# Reshaping a nanobody against a HAD family hydrolase

The surface this nanobody covers on its target, a HAD family hydrolase from Caldanaerobacter subterraneus, is built from helix ends and the loops that follow them, including the chain's C-terminal tail. The structures here are computed, and every change in binding is a prediction, not a measurement.

Target sequence: MKNFMIEVLMNKGLPFEEVAKEVEEYINYSTGIQTIFQMQWLAERVRQIETAPKEMVNPWEYKDEYNRRLKAVVNRRIESILKKDKRPEDYMVKGSKDFLNYLKKLNLQIYLASGTDFQDVIEETKILGVYDFFDEIVGAPPNKMMSSKDILINKLLNEKHLDARNIVIFGDGKVEIELGRKIGALTIGVASREDELGGIDFIKRERLIKAGAHAIIGDFLEKEQVLKWIGII

Starting nanobody: QVQLQESGGGLVQPGGSLRLSCAASGFTFSNYAGRWYRQAPGEEREFVAFIASRRGITNYADSVKGRFTISRDNGKNTLYLQMNSLKPEDTAVYFCVALDIDLKESWGQGTQVTVSS

Predicted structure:
Amino acid sequence: MKNFMIEVLMNKGLPFEEVAKEVEEYINYSTGIQTIFQMQWLAERVRQIETAPKEMVNPWEYKDEYNRRLKAVVNRRIESILKKDKRPEDYMVKGSKDFLNYLKKLNLQIYLASGTDFQDVIEETKILGVYDFFDEIVGAPPNKMMSSKDILINKLLNEKHLDARNIVIFGDGKVEIELGRKIGALTIGVASREDELGGIDFIKRERLIKAGAHAIIGDFLEKEQVLKWIGII
Amino acid sequence: QVQLQESGGGLVQPGGSLRLSCAASGFTFSNYAGRWYRQAPGEEREFVAFIASRRGITNYADSVKGRFTISRDNGKNTLYLQMNSLKPEDTAVYFCVALDIDLKESWGQGTQVTVSS
């Protein structure tokens, strides 16, 4: 995401140093929102460039190009897994699969909501071997600017009649943490370092604390203690 | 050491209600998750309901959702199953289960529930 936005703005004539700073600041602010909303920001920022053509920029075209580039990366991951060079776990936050398996053995209901397009979420969960753990998966609807996280939460509260106090949200983005706080759910920020897929990233931690997370973890390696703290086991 | 004793089973007509209780002794029940299982004659044990140790998180088998309610009173070391709108298919021996952090199960002896006209 960051490199794509930097490339687009530099190709419109902005200097790298200012572009890199502005994009990084926006990415930090907007973490956890759907891709189409980030592409709206990018399109509006392009429109503000006085030396660029005054064409209308379609955020959906930026999203399509970004998704095309992302799929190339995802396809390389698939090849590495099929060749047995890498395990599915090597592409997940440490302890994630063991955590999902532990929750499944507890007969808990497990839901996934992602800002990624729904079909891509389904494909990725199958590639990573975690699809079957989830009772329901919600992704971004095609060609719509609707929050997948709001869709799932409304379903849990209004169709399944769950008490929000009995919902636990694990998330690395401020959007899901703020949503959980708004409805009265327990919120746990996952502040993993991206290069290690574990441990605590201080920028993520501070962002998630500001969003109102009740607790912060770096990964799922201590899953039993986390669930004991929550009061599940 | 961990002892679980179910009660409240019996014969009931279709559409009726029963409340099962499970008394826990020999341990601090609030450190254990609670479950109910059931087993009809000639069939395998079937998950019925789950409740977290100290939080109101629950889950139910699809066959009992909306009709059965699991609850607990940690002050009394007791697990409950409220069974409403009972059907002949609910006829089974019902087992109380306590689950520790290592996912080790401690089972009660069971109580018979029979739903018949």

Numbering runs sequentially along each chain, without an antibody scheme. The binder's CDR2 lies against the target's tail, G231 to I233, and reaches R165 and N166. CDR3 meets the helices carrying Y102 and K228, while CDR1 and the framework meet the loop at N107. Below, substituted residues always belong to the binder, and the residues they touch belong to the target.

## Round 1: R54Q

In CDR2, R54 hydrogen-bonds to the K228 backbone and pairs its own backbone with G231. With glutamine, predicted binding is reduced. The G231 contacts survive but the K228 bond goes, probably because glutamine lacks arginine's reach.

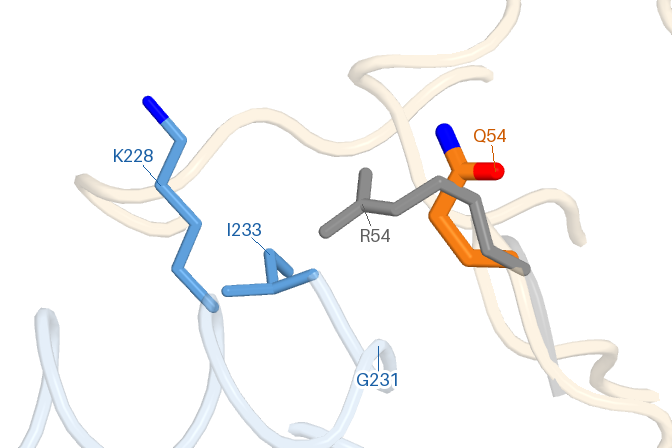
R54Q near target K228, G231 and I233, with the old side chain gray, the new one orange and target residues blue. The close-ups each come from a single predicted structure, whose polar contacts are dashed; some don't hold up in repeat predictions, and the text doesn't count them.

## Round 2: S53K and R55K

S53 pairs with the backbone of G231 and I232 and rests on I233. R55 hydrogen-bonds to the R165 and G231 backbones and lies against I230. The predicted effect is strongly negative, and no reliable pose emerges. Lysine may be too long for position 53, though neither change is tested alone.

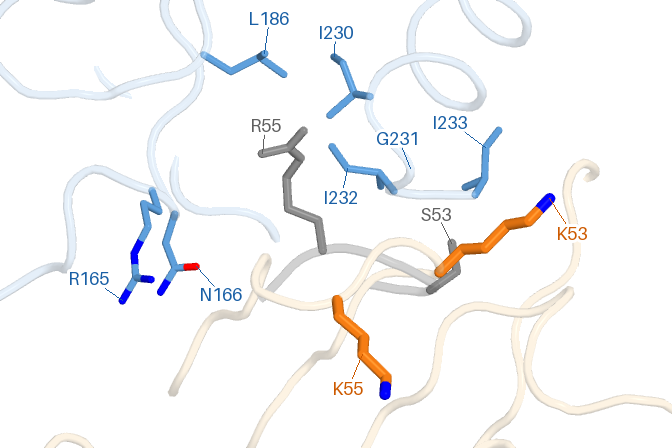
S53K and R55K near target R165 and I230 to I233.

## Round 3: A52Y, I57S and I101F

A52 and I57 both touch I232, and I57 also meets N166. In CDR3, I101 lies against E224, K228 and I233, its backbone bonded to Y102. This trio is expected to hurt badly. The model cannot place the binder with confidence; added bulk and lost hydrophobic contact are both plausible causes.

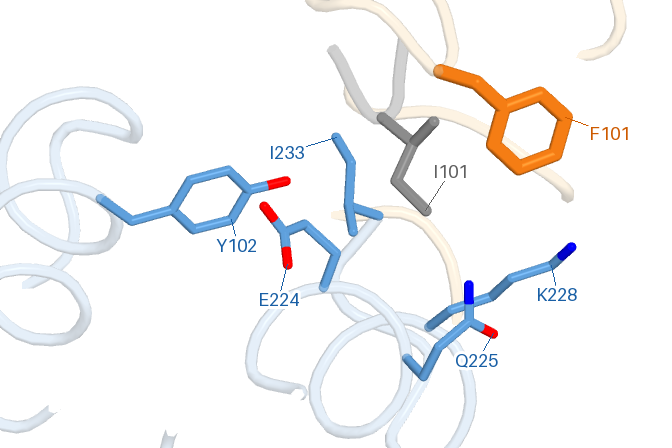
I101F, laid onto the earlier pose, near target Y102, E224, K228 and I233.

## Round 4: R54S and G56A

R54 holds the K228 backbone, while the backbone of G56 hydrogen-bonds to N166. Predicted binding falls sharply, leaving no dependable pose. Serine is probably too short to reach K228, and alanine's share is unknown.

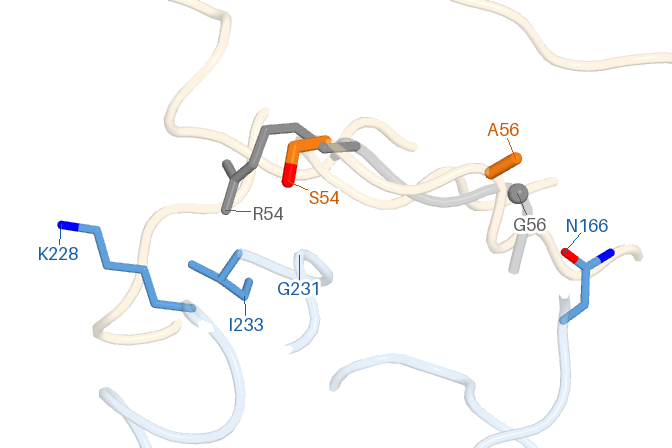
R54S and G56A near target N166, K228 and G231.

## Round 5: S53A and G56P

S53 adds a side-chain hydrogen bond to its backbone pairing with the tail, and G56 bonds to N166. Predicted binding is improved, and both substitutions enter the best design so far.

A53 loses the hydroxyl's bond to G231 but keeps the pairing and the I233 contact. P56 only grazes R165 and N166, and R55 loses its backbone bond to G231. These losses do not explain the gain; proline may stiffen the loop in a useful shape.

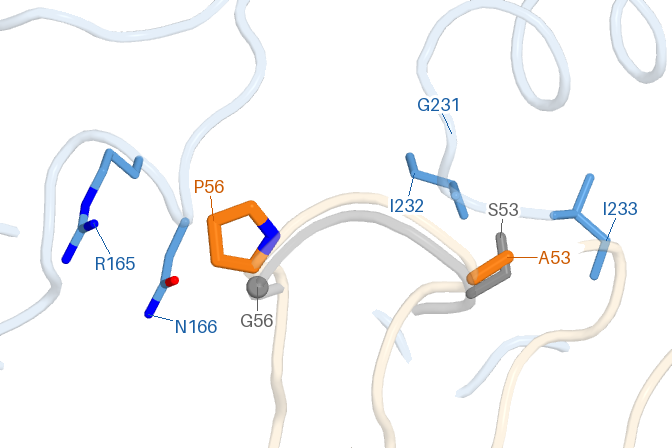
S53A and G56P near target R165, N166 and G231 to I233.

## Round 6: P56W, N59A and I101W

P56 brushes R165 and N166, N59 bonds to the N107 backbone and touches Q109, and I101 sits against E224, K228 and I233. The predicted effect is heavily negative, with no trustworthy pose. The tryptophans may crowd the interface, and alanine cannot replace the amide's hydrogen bond.

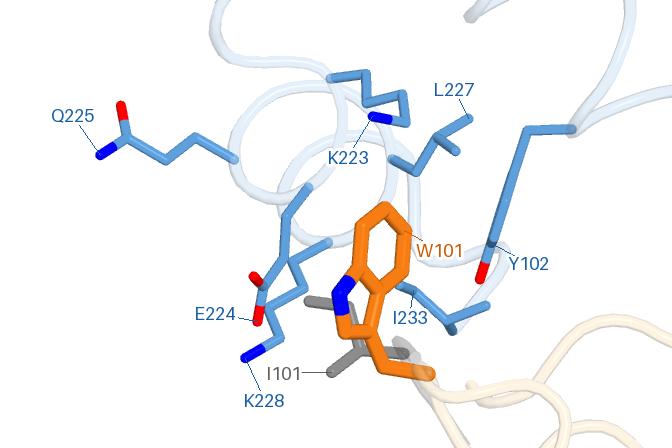
I101W near target Y102, E224, K228 and I233.

## Round 7: R54Y, D100S and I101N

R54 now bonds to the backbones of both K228 and I233. D100 hardly meets I233, which I101 lies against. Predicted binding is greatly reduced, and the pose becomes uncertain. Losing arginine's bonds or making position 101 polar could each contribute.

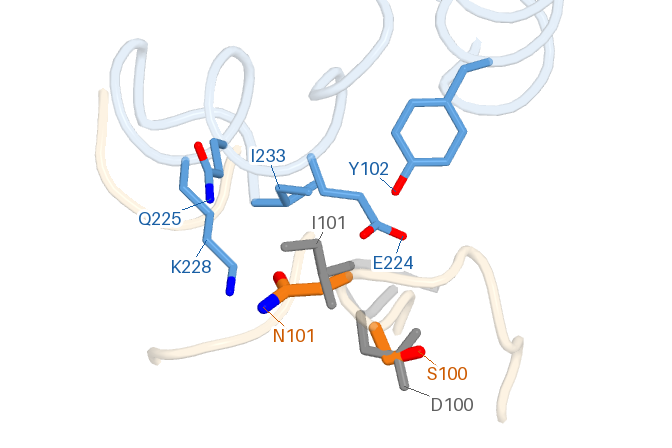
I101N and D100S near target Y102, E224, K228 and I233.

## Round 8: R35K, L99Q and I101V

In CDR1, R35 hydrogen-bonds to N107 and the K105 backbone. L99 touches L106, and I101 contacts Y102, E224, K228 and I233. The set is expected to help, and all three are carried forward.

K35 keeps arginine's bonds and settles against L106 and N107. Q99 still touches L106 and adds a bond to the K105 backbone, while V101 retains isoleucine's contacts. Carbonyls at a helix end often have spare bonding capacity, so a further donor near K105 may be what helps.

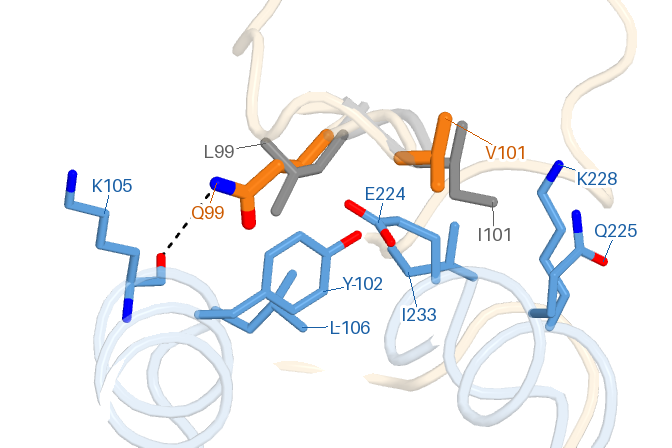
I101V and L99Q near target K105, L106, K228 and I233.

## Round 9: A53G

A53 pairs with the tail's backbone and rests its methyl group on I233. Predicted binding is essentially unchanged, so alanine stays. Glycine loses the I233 contact but keeps the pairing, suggesting that the backbone does most of the work here.

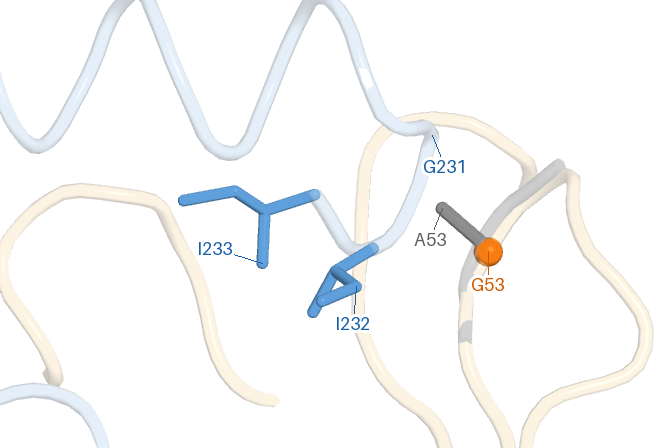
A53G near target G231, I232 and I233.

## Round 10: I57W

I57 lies against N166 and I232. Tryptophan is expected to hurt severely, and the binder has no convincing placement. Its broad, rigid ring probably fits poorly where a compact branched chain sat.

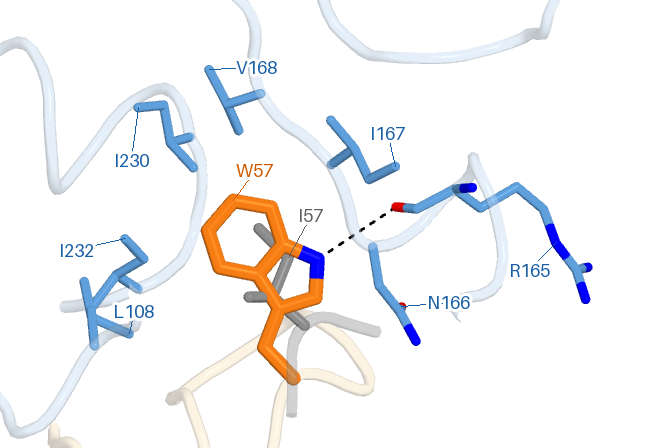
I57W near target N166, V168 and I232.

## Round 11: R55G

By now R55 touches L186 and hydrogen-bonds to the I230 backbone. The predicted effect is positive, and glycine joins the best design so far. G55 makes no lasting target contact, but neighboring P56 now sits against R165. Glycine's backbone freedom may let the loop settle, or removing a positive charge near R165 may help.

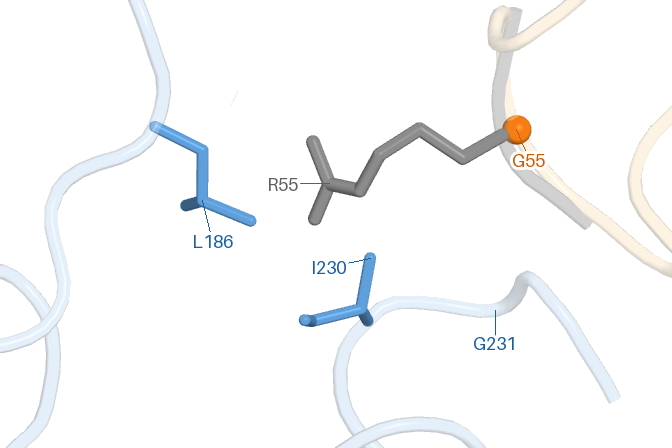
R55G near target L186, I230 and G231.

## Round 12: R54D, V101Y and L103A

R54 bonds to K228 and I233, V101 lies against the same pair and E224, and L103 covers target Y102, K105 and L106. Predicted binding drops steeply, without a credible pose. Aspartate cannot donate to backbone carbonyls, tyrosine adds bulk and alanine removes hydrophobic cover; any could be responsible.

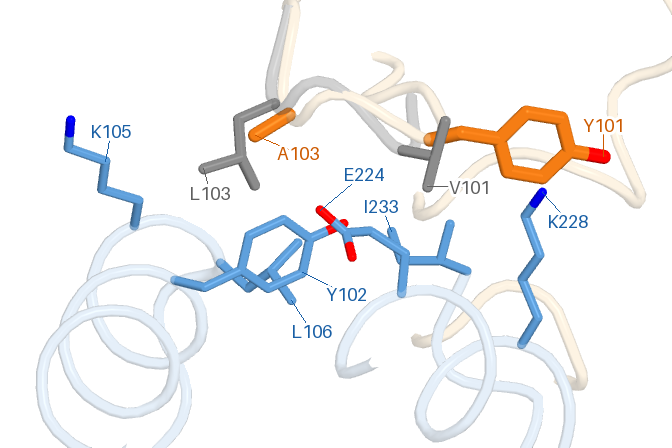
V101Y and L103A, laid onto the earlier pose, near target Y102, L106 and K228.

## Round 13: N59F

N59 hydrogen-bonds to the N107 backbone and touches Q109. Phenylalanine has a large negative predicted effect and leaves the pose unresolved. This polar loop seems to suit a small amide better than a ring that cannot make the bond.

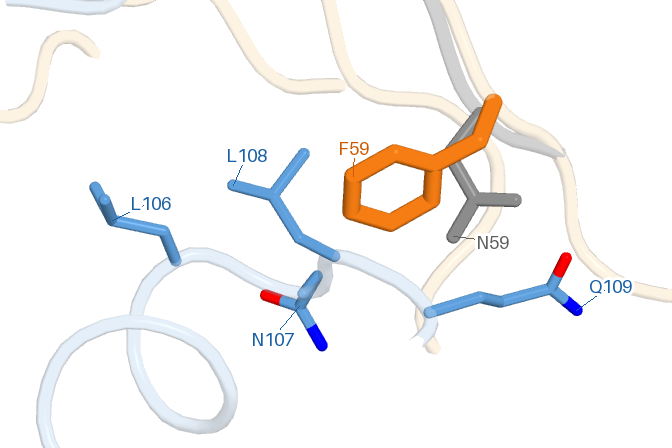
N59F, laid onto the earlier pose, near target N107 and Q109.

## Round 14: P56Q and I57Y

P56 rests on R165, and I57 on N166 and I232. Predicted binding is much reduced, although a pose is still obtained.

Q56 only skims R165 and N166, while Y57 extends its contacts to V168 and I230. R54 trades its I233 bond for one to the W229 backbone, and N59 gains a bond to Q109. The added contacts do not explain the decline, which may reflect a displaced or loosened loop.

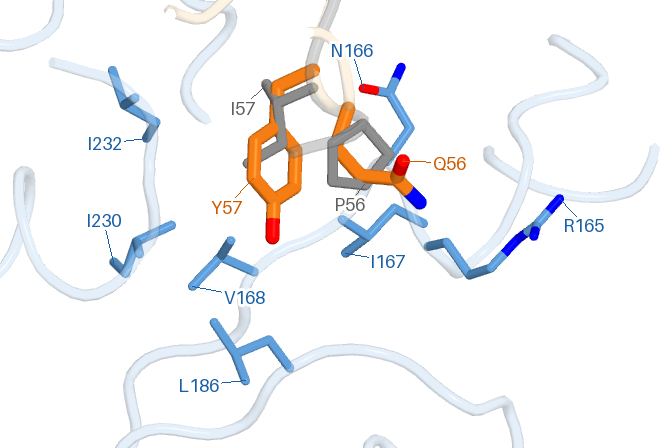
I57Y and P56Q near target R165, N166, V168, I230 and I232.

## Round 15: N59Y and V101F

N59 holds the N107 backbone, and V101 nestles against E224, K228 and I233. The pair is expected to hurt greatly, and no firm pose results. Round 13 suggests that a ring at 59 could suffice, so F101 cannot be judged separately.

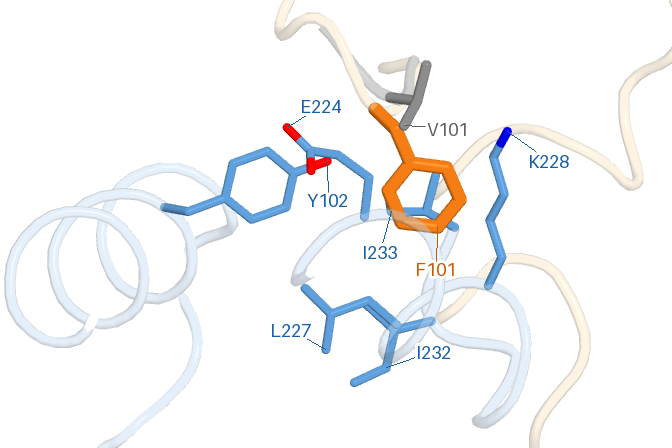
V101F, laid onto the earlier pose, near target Y102, E224, K228 and I233.

## Round 16: R54G

R54 links the backbones of K228, G231 and I233. With glycine, predicted binding is far weaker and the placement doubtful. Together with the milder loss for glutamine, this suggests that a long hydrogen-bond donor anchors the loop.

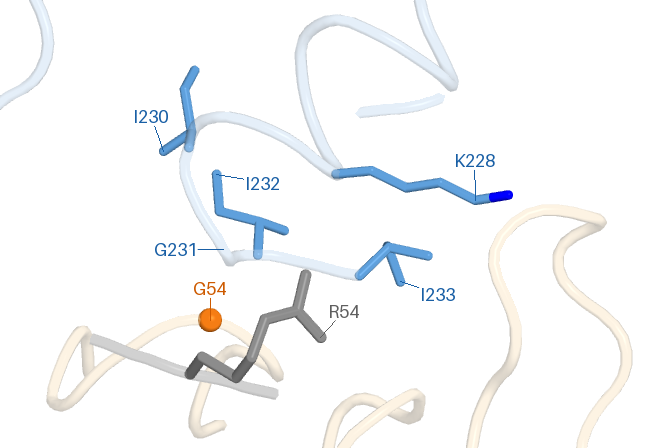
R54G, laid onto the earlier pose, near target K228, G231 and I233.

## Round 17: V101I

V101 bonds through its backbone to Y102 and touches E224, K228 and I233. Restoring isoleucine leaves predicted binding about the same, so valine stays. I101 keeps these contacts except K228. The gain in round 8 therefore probably comes from K35, Q99 or both.

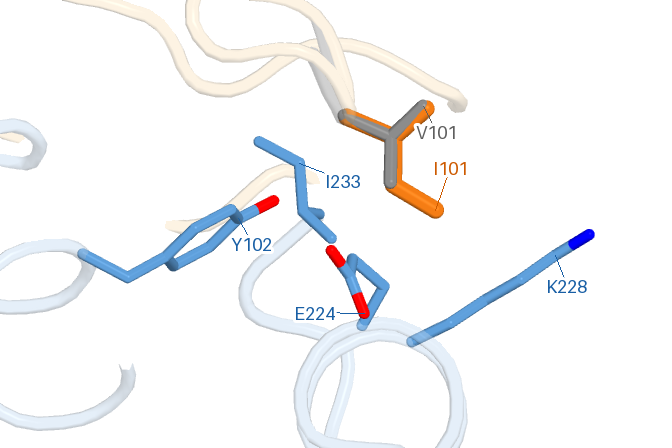
V101I near target Y102, E224, K228 and I233.

## What this target wants from a binder

The best design overall comes from round 11 and carries R35K, S53A, R55G, G56P, L99Q and I101V. Its modelled interface is confident, and its predicted binding is far better than at the start.

Final nanobody: QVQLQESGGGLVQPGGSLRLSCAASGFTFSNYAGKWYRQAPGEEREFVAFIAARGPITNYADSVKGRFTISRDNGKNTLYLQMNSLKPEDTAVYFCVAQDVDLKESWGQGTQVTVSS

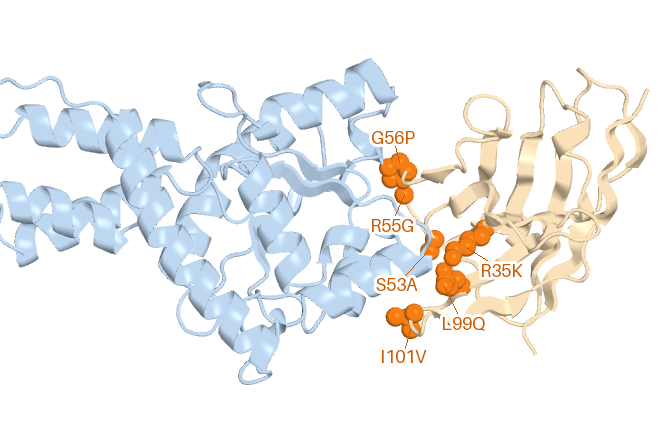
The final complex, with the target pale blue, the binder pale orange and side chains that differ from the start as orange spheres.

The predictions favor a binder that hydrogen-bonds to the target's exposed backbone. Along the target's tail, that means a small residue at binder position 53, arginine at 54, and glycine followed by proline at 55 and 56. At the other patch, binder K35 and Q99 bond to target K105, and binder N59 to target N107.

Compact hydrophobic side chains complete the modelled fit: isoleucine at 57 against target I232, and valine or isoleucine at 101 against target I233. Binder F50 and L103 cover target L106, though neither is tested alone.

The predictions argue against replacing R54 or putting aromatic rings at 57 or 59. Rings at 101 also look risky, but appear only alongside other substitutions. Extra contact is no guarantee here, and a change is best judged by how the whole loop sits.